The target was an HtaA domain-containing protein from Micrococcaceae, possibly a single domain of a larger chain, and the binder was an antibody Fv.

Target sequence: MTVYPLELEWGLKNSFIAYLEALPDGRIEEHNGATRRDDVFVLPGRQQAGDNSFAFTGTIHFYGHHGVLDVTLDKFSLEHFGNRAVVYAEVSGVRIPVAQLAEVEAGDRTVLHSESVTLTDDGAAVLGGVYPPGASLAPLTIRSTH

Starting design: VH: EVQLQESGAELMKPGASVKISCKATGYTLIDYLTEWIKQRPGHSLEWIGEISLLMNYAYYNEKVKGKVTFTADASSNTAYMQLSSLTSEDSAVYYCARADGGFDYWGQGTTLTVSS VL: DIELTQSPATLSVTPGDSVSLSCRASQSVGKYFHWYQQKSHESPRLLIKYATQSLSGIPSRFSGSGSGTDFTLSINSVETEDFGVYFCQQTYSGPFTFGGGTKLDIK

Predicted complex (target, then binder):
Amino acid sequence: MTVYPLELEWGLKNSFIAYLEALPDGRIEEHNGATRRDDVFVLPGRQQAGDNSFAFTGTIHFYGHHGVLDVTLDKFSLEHFGNRAVVYAEVSGVRIPVAQLAEVEAGDRTVLHSESVTLTDDGAAVLGGVYPPGASLAPLTIRSTH
Amino acid sequence: EVQLQESGAELMKPGASVKISCKATGYTLIDYLTEWIKQRPGHSLEWIGEISLLMNYAYYNEKVKGKVTFTADASSNTAYMQLSSLTSEDSAVYYCARADGGFDYWGQGTTLTVSS
Amino acid sequence: DIELTQSPATLSVTPGDSVSLSCRASQSVGKYFHWYQQKSHESPRLLIKYATQSLSGIPSRFSGSGSGTDFTLSINSVETEDFGVYFCQQTYSGPFTFGGGTKLDIK
């Protein structure tokens, strides 16, 4: 069994990141293999059983407003069915759907890409309720690093 | 150009209330925290608290609990601070400021004098 | 509350001198630390944010250093327009706090 290394490239929501970075006590921290390149988070991962499921390592911690916003996203995963997908993350030990993808496509080194990424109901709560369910999110890419 | 314009000086009696305004121009108030700072003569700067329109959130220094209320009006791009039950200890210059990491733009200050 | 201790309280210098102003935090504040200048009858002005970051429009003679608990503002070749009071501030943890100030006076 040959498993090629993959990376999840996702900016989440640019306005949310910009807002946090402007807060006097605002913090965005990447841990456990997660990094940030340009305006996107980069998480290493692998395809799981079959060809429709992906798991990523890395942790992203958001903090601000004297702890009123204090969110850790861990254990990102993605499941896709046809041209649609759902992105999950673990928050406080609970796996939740964070975003839905439509018009999912693939390319040369792009295992999966979507420009149509929207916030789920559960994802809206994770981002502190600042954005409604269905809000547009940053494009998401899963790329082969081989 | 970013500017914060505060309301004018106030002369008040003990027990009264006052509302200080802070009008932002050159940026949209919803995009940044508005900070409030007190400076009494001969003293350092004292942080009062902050308001975020985006998060519908206000945070107050515990030392001013029950004394101060922050509000804001997005349509006029103006933040407000109300001080109640005024005493001579409230005599000071009050600043509003925009936060972008540090406090990068400040109002001109509002002098409040409380005398019997 | 995180206490910030500035030293010295007053620093008398001749224009052209280079000076350093100290601020010590009662606990680590990482990089969440800023410097302000306040001239007589004026609002404070942000000089340095996040301990070391220069801002547009601030003369290059101002620089910041340090992290954690010990911070320094340096002014190379003081000019007459630099006289006033300098405040440090932490924004690591609420309540945000300022130091007591260092007055920079002409000698």

The site comprised a helical stretch around Tyr19 and Ala22, the loop from Leu23 to Gly26 leading into Arg27, a loop bearing His65 and His66, and a patch near Val130. Binder residues are marked VH or VL and numbered sequentially along each chain, not by an antibody scheme; unmarked residues are the target's. Every structure and change in binding described here was a computer prediction, not an experimental observation. Each mutant was made from, and compared with, the best design so far, the incumbent.

The first mutant combined VH Leu54Phe and VH Met55Phe in CDR-H2, and it ranked higher than the starting design. Both old side chains had rested against Tyr19 and Val130, with the methionine also reaching His65. The rings kept these contacts, while VH Phe54 added Tyr131 and VH Phe55 added Leu69. Broad, nonpolar side chains probably covered this largely hydrophobic patch more fully, although neither substitution could be credited alone. This mutant became the incumbent.

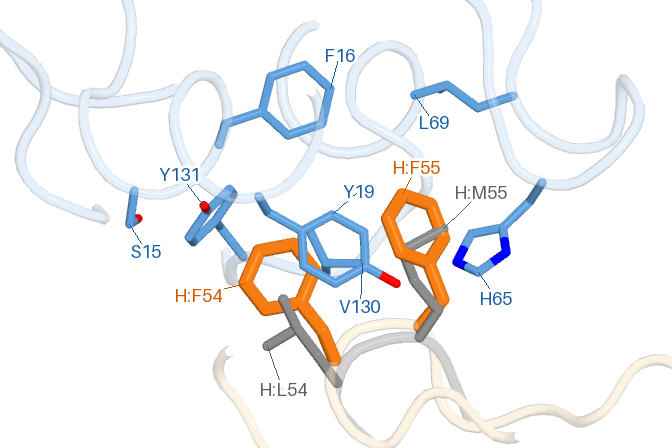
VH Leu54Phe and VH Met55Phe near Tyr19, His65, Leu69, Val130 and Tyr131, with old side chains gray, new ones orange and target residues blue. Throughout, dashed lines are the polar contacts of just the one model drawn; the text follows the consensus of the predictions, so the two can differ.

Pairing VH Tyr32Phe in CDR-H1 with VL Thr91Ser in CDR-L3 left the ranking essentially unchanged. VH Phe32 lay against Ala22 as the tyrosine had, and VL Ser91 still touched Pro24 and hydrogen-bonded to its backbone. The lost hydroxyl and methyl groups apparently contributed little, and the incumbent stayed.

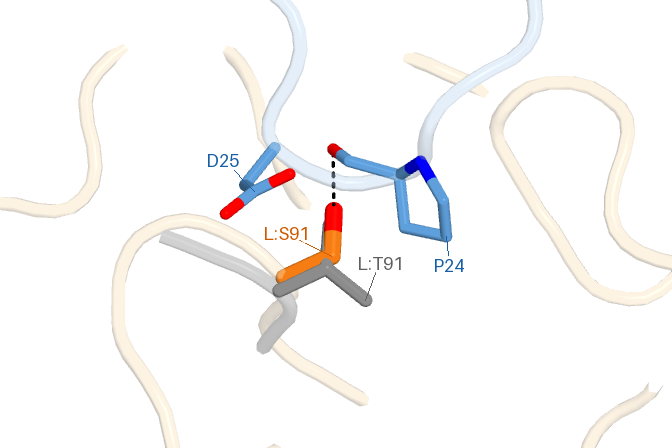
VL Thr91Ser beside Pro24 and Asp25.

With VH Phe55Tyr and, in CDR-H3, VH Gly101Tyr, the predicted effect was negative. VH Tyr55 retained the phenylalanine's partners. VH Tyr101 kept the main-chain hydrogen bond to Ala22 and added contact with Pro24, while VL Tyr32 gained Asp25. The contacts therefore did not explain the decline. A hydroxyl in greasy surroundings, or strain from replacing a flexible glycine, may have been responsible. Neither substitution was kept.

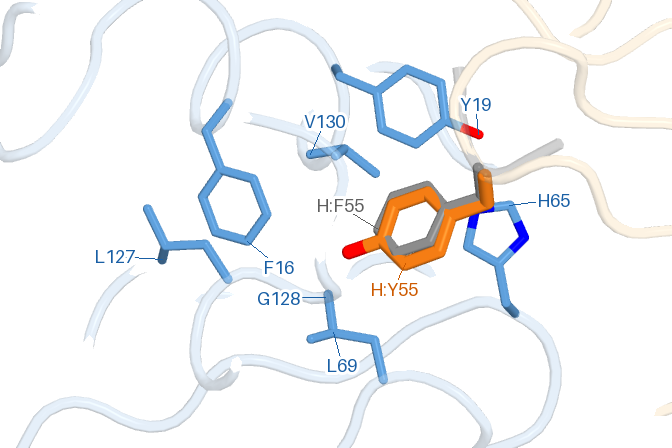
VH Phe55Tyr among Tyr19, His65, Leu69 and Val130.

A mutant carrying VH Phe55Arg and VH Tyr57Leu in CDR-H2, plus VL Phe96Leu in CDR-L3, underperformed in silico. The arginine lost Leu69. VH Leu57 merely grazed Val68, where tyrosine had covered both it and His65, and VL Leu96 held Pro24 but gave up Asp25 and His66. VH Leu33 also slipped off His65. Thinner packing around the histidine loop, along with a charge on a hydrophobic patch, plausibly accounted for the loss, and the mutant was dropped.

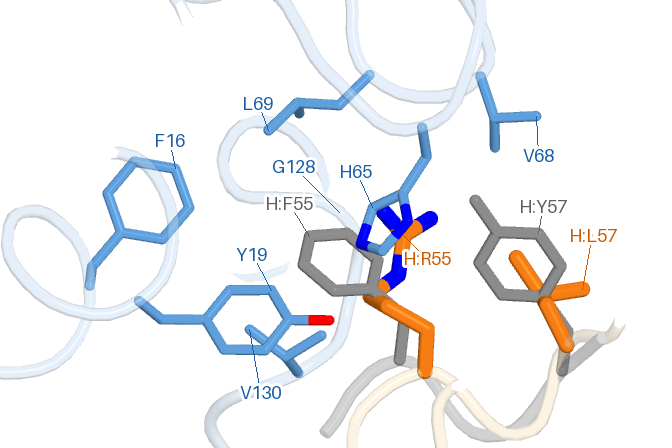
VH Phe55Arg and VH Tyr57Leu near Tyr19, His65, Val68, Leu69 and Val130.

VH Glu50Ser with VH Ser52Ile, both in CDR-H2, ranked far lower. In the incumbent, the glutamate hydrogen-bonded to His66 and the serine to Tyr19. The mutant gave no reliable binding geometry, so its contacts could not be read. Isoleucine has no hydroxyl and needs more room, and serine reaches much less far than glutamate, but the two changes could not be separated here. The incumbent remained.

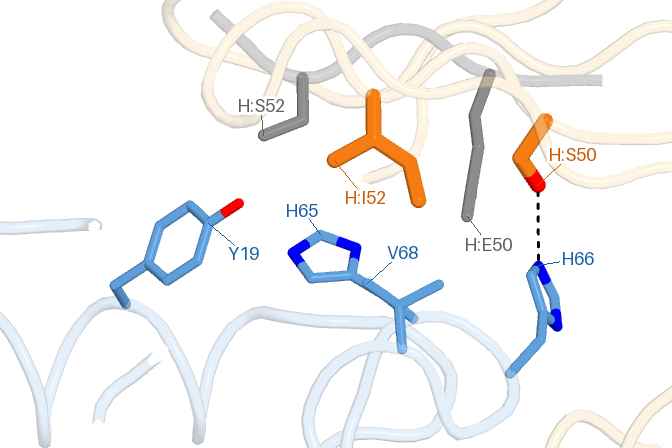
VH Glu50Ser and VH Ser52Ile with Tyr19, His65, His66 and Val68.

For VH Tyr32Val and VH Leu33Tyr in CDR-H1, together with VH Gly101Tyr, the predicted effect was strongly negative. The original residues had met Ala22 and, through the leucine, Leu23, Pro24 and His65. No trustworthy complex emerged, and nothing was carried forward. Since VH Gly101Tyr had earlier allowed a pose, suspicion fell on CDR-H1, where a tyrosine might have overfilled the leucine's space between two target loops.

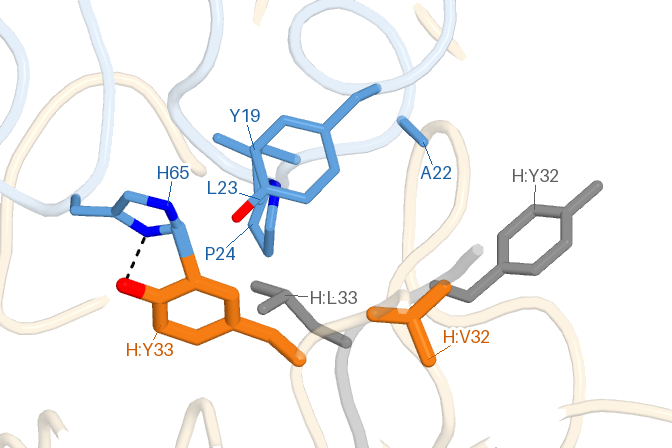
VH Tyr32Val and VH Leu33Tyr near Ala22, Leu23, Pro24 and His65.

The combination of VH Tyr57Leu and VH Tyr59Gln in CDR-H2 with VH Ala99Gly in CDR-H3 outperformed the incumbent in silico and replaced it. VH Tyr59 had simply leaned on His66, whereas glutamine touched both histidines and hydrogen-bonded to the backbone and side chain of His65. VH Leu57 this time preserved contact with His65 and Val68, while VH Gly99 only brushed Ala22 and Pro24, the latter formerly packed by alanine. An amide, able to donate and accept hydrogen bonds, suited this polar loop and was the likeliest contributor, though it was not tested alone.

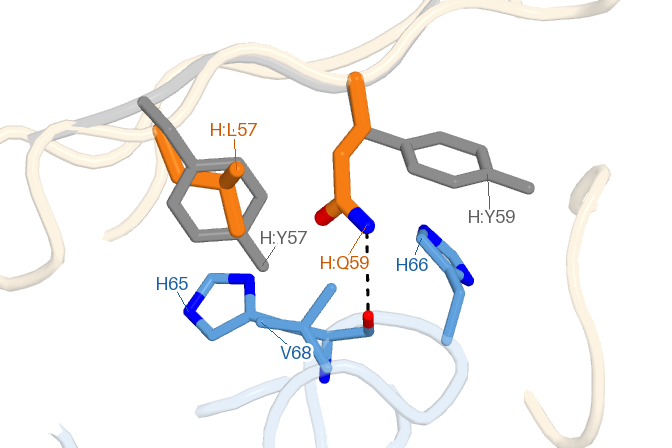
VH Tyr57Leu and VH Tyr59Gln beside His65, His66 and Val68.

VH Gly101Ala with VL Phe96Tyr made no appreciable difference to the ranking. The alanine maintained the backbone bond to Ala22, which requires no particular side chain, and the tyrosine ring sat against Pro24, Asp25 and His66 as phenylalanine had. The small additions seemed tolerated but found no new partners, and they were not adopted.

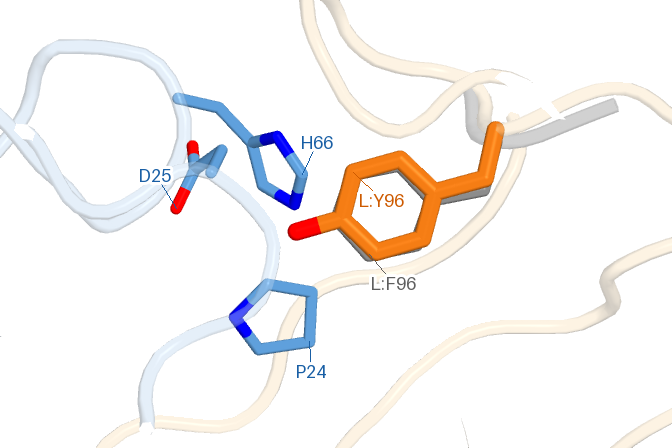
VL Phe96Tyr next to Pro24, Asp25 and His66.

The CDR-H2 substitutions VH Ser52Leu, VH Phe54Met and VH Gln59Tyr together underperformed severely in silico and were discarded. They removed the hydroxyl bonded to Tyr19, the ring then lying on Phe16, Tyr19 and Val130, and the amide bonded to His65. The mutant could not be placed on the target with confidence. Earlier designs had docked with VH Tyr59 and without a ring at VH position 54, so the bulky replacement of VH Ser52 was the leading suspect.

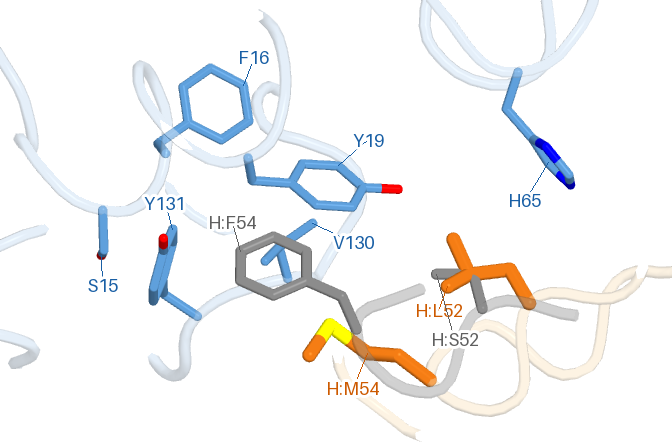
VH Ser52Leu and VH Phe54Met near Phe16, Tyr19, His65 and Val130.

Next came VH Leu29Ile and VH Leu33Val in CDR-H1 with VL Ser54Arg in CDR-L2, and the predicted effect was positive. Neither VH position 29 nor VL position 54 touched the target consistently, before or after, and VH Val33 kept the leucine's contacts with Leu23, Pro24 and His65. The gains appeared elsewhere: VH Glu50 added a hydrogen bond to His65, and VH Phe54 reached Ser15. The shorter valine may have let the surfaces settle closer, but indirect effects of the other substitutions were also possible. All three passed into the new incumbent.

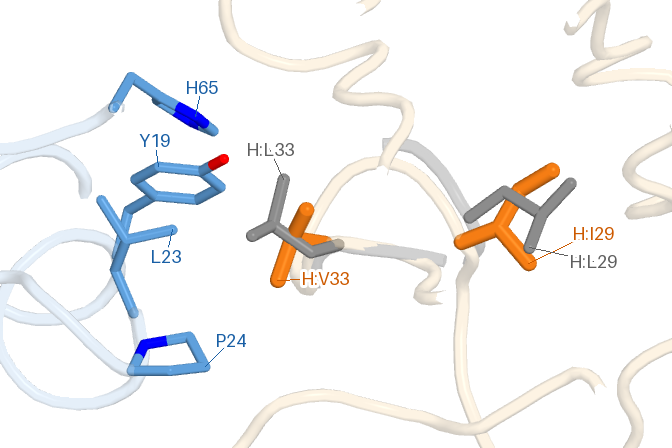
VH Leu29Ile and VH Leu33Val with Tyr19, Leu23, Pro24 and His65.

A mutant with VH Phe54Tyr, VL Tyr50His in CDR-L2 and VL Tyr92Lys in CDR-L3 ranked lower. VH Tyr54 formed new hydrogen bonds to Ser15, Tyr131 and the backbone of Ser15 and Phe16. However, VH Glu50 lost its bond to His66, VH Val33 left His65, and VL His50 lost the tyrosine's faint contact with Glu21 and Leu23. VL Lys92 kept the packing and backbone bond with Arg27 but put like charges together. Repulsion and a loosened hold on the histidines may have outweighed the new bonds, so the incumbent stood.

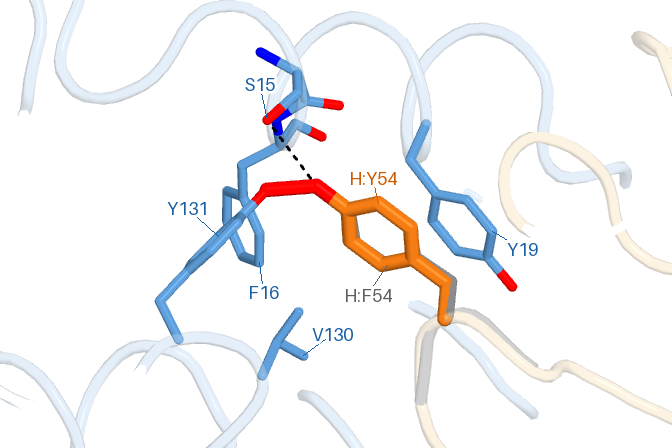
VH Phe54Tyr among Ser15, Phe16, Tyr19, Val130 and Tyr131.

VH Phe54Gly with VL Tyr92Leu underperformed in silico. Where the ring had spanned Ser15, Phe16, Tyr19 and Val130, glycine barely reached Val130. VL Leu92 retained the backbone bond to Arg27 without the tyrosine's packing, and VH Val33 again lost His65. Removing aromatic surface at both sites probably cost too much buried area, and the mutant was set aside.

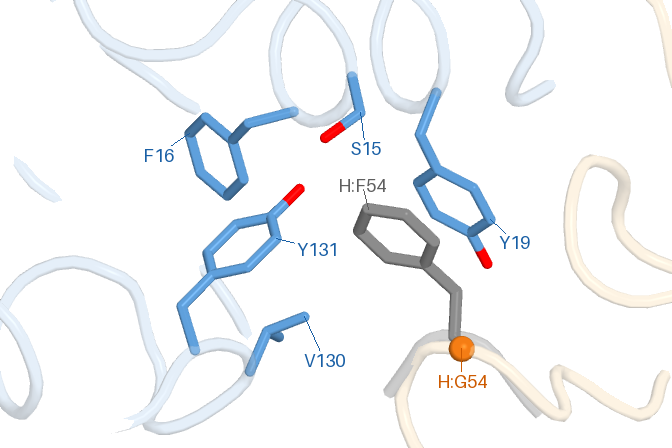
VH Phe54Gly with Ser15, Phe16, Tyr19, Val130 and Tyr131.

When VH Ser52Met was joined by VL Gly94His in CDR-L3, the mutant ranked much lower and was not retained. The serine had bonded to Tyr19, and the glycine had lain just within reach of His66. No dependable pose was obtained. Crowding by the histidine remained possible, but every mutant that enlarged VH Ser52 had now lost its pose, suggesting a tight space suited to a small hydroxyl-bearing residue.

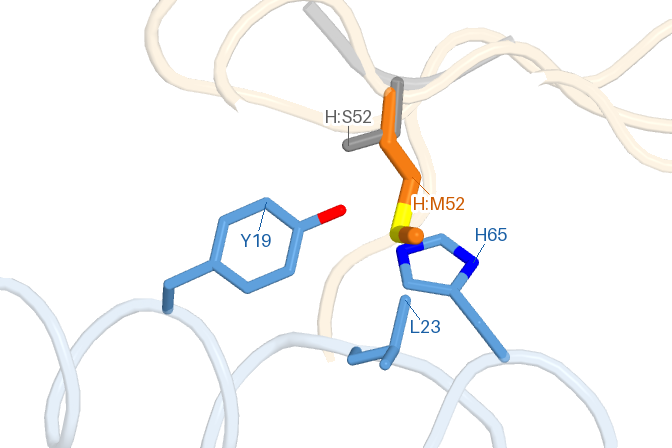
VH Ser52Met, laid onto the earlier design's pose, near Tyr19, Leu23 and His65.

The predicted effect of VH Asp31Tyr in CDR-H1, VH Glu50Ser and VL Tyr92Glu was roughly neutral. VL Glu92 kept the backbone bond to Arg27 and traded packing for a salt bridge. VH Ser50 lost the glutamate's bonds to both histidines, VH Val33 lost His65, and VH Phe54 lost Ser15. VH Tyr31 only skimmed Ser15 and Tyr19, adding little over the aspartate. The salt bridge may have offset the losses, and the incumbent stayed. That a pose survived VH Glu50Ser also pointed to VH Ser52Ile in the earlier collapse.

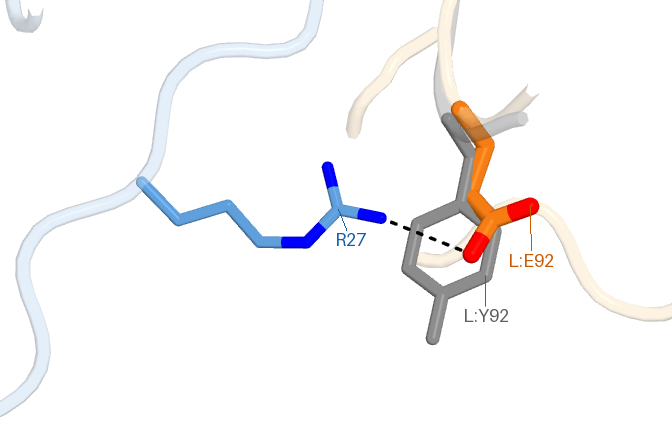
VL Tyr92Glu beside Arg27.

The overall best design thus carried VH Leu29Ile, VH Leu33Val, VH Leu54Phe, VH Met55Phe, VH Tyr57Leu, VH Tyr59Gln, VH Ala99Gly and VL Ser54Arg. It ranked far higher than the start, with a confidently predicted interface.

Final design: VH: EVQLQESGAELMKPGASVKISCKATGYTIIDYVTEWIKQRPGHSLEWIGEISLFFNLAQYNEKVKGKVTFTADASSNTAYMQLSSLTSEDSAVYYCARGDGGFDYWGQGTTLTVSS VL: DIELTQSPATLSVTPGDSVSLSCRASQSVGKYFHWYQQKSHESPRLLIKYATQRLSGIPSRFSGSGSGTDFTLSINSVETEDFGVYFCQQTYSGPFTFGGGTKLDIK

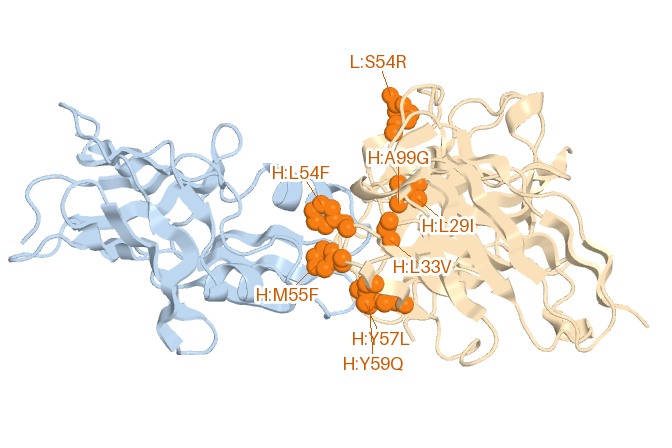
The whole final complex, with the target pale blue, the binder pale orange and side chains that differ from the start as orange spheres.

Taken together, the predictions favored phenylalanines at VH 54 and 55 over the patch around Tyr19 and Val130, with a small serine at VH 52 bonded to Tyr19. At His65 and His66 they favored the polar partners VH Glu50 and VH Gln59, flanked by aliphatic residues at VH 33 and 57 and an aromatic ring at VL 96. Along Ala22 to Arg27, they favored a small residue at VH 101, a hydroxyl-bearing one at VL 91, and tyrosine or perhaps glutamate at VL 92. The changes to avoid, all inferred from combined substitutions, were bulk at VH 52, 33 or 101, loss of the rings or added polarity at VH 54 and 55, and a positive charge facing Arg27.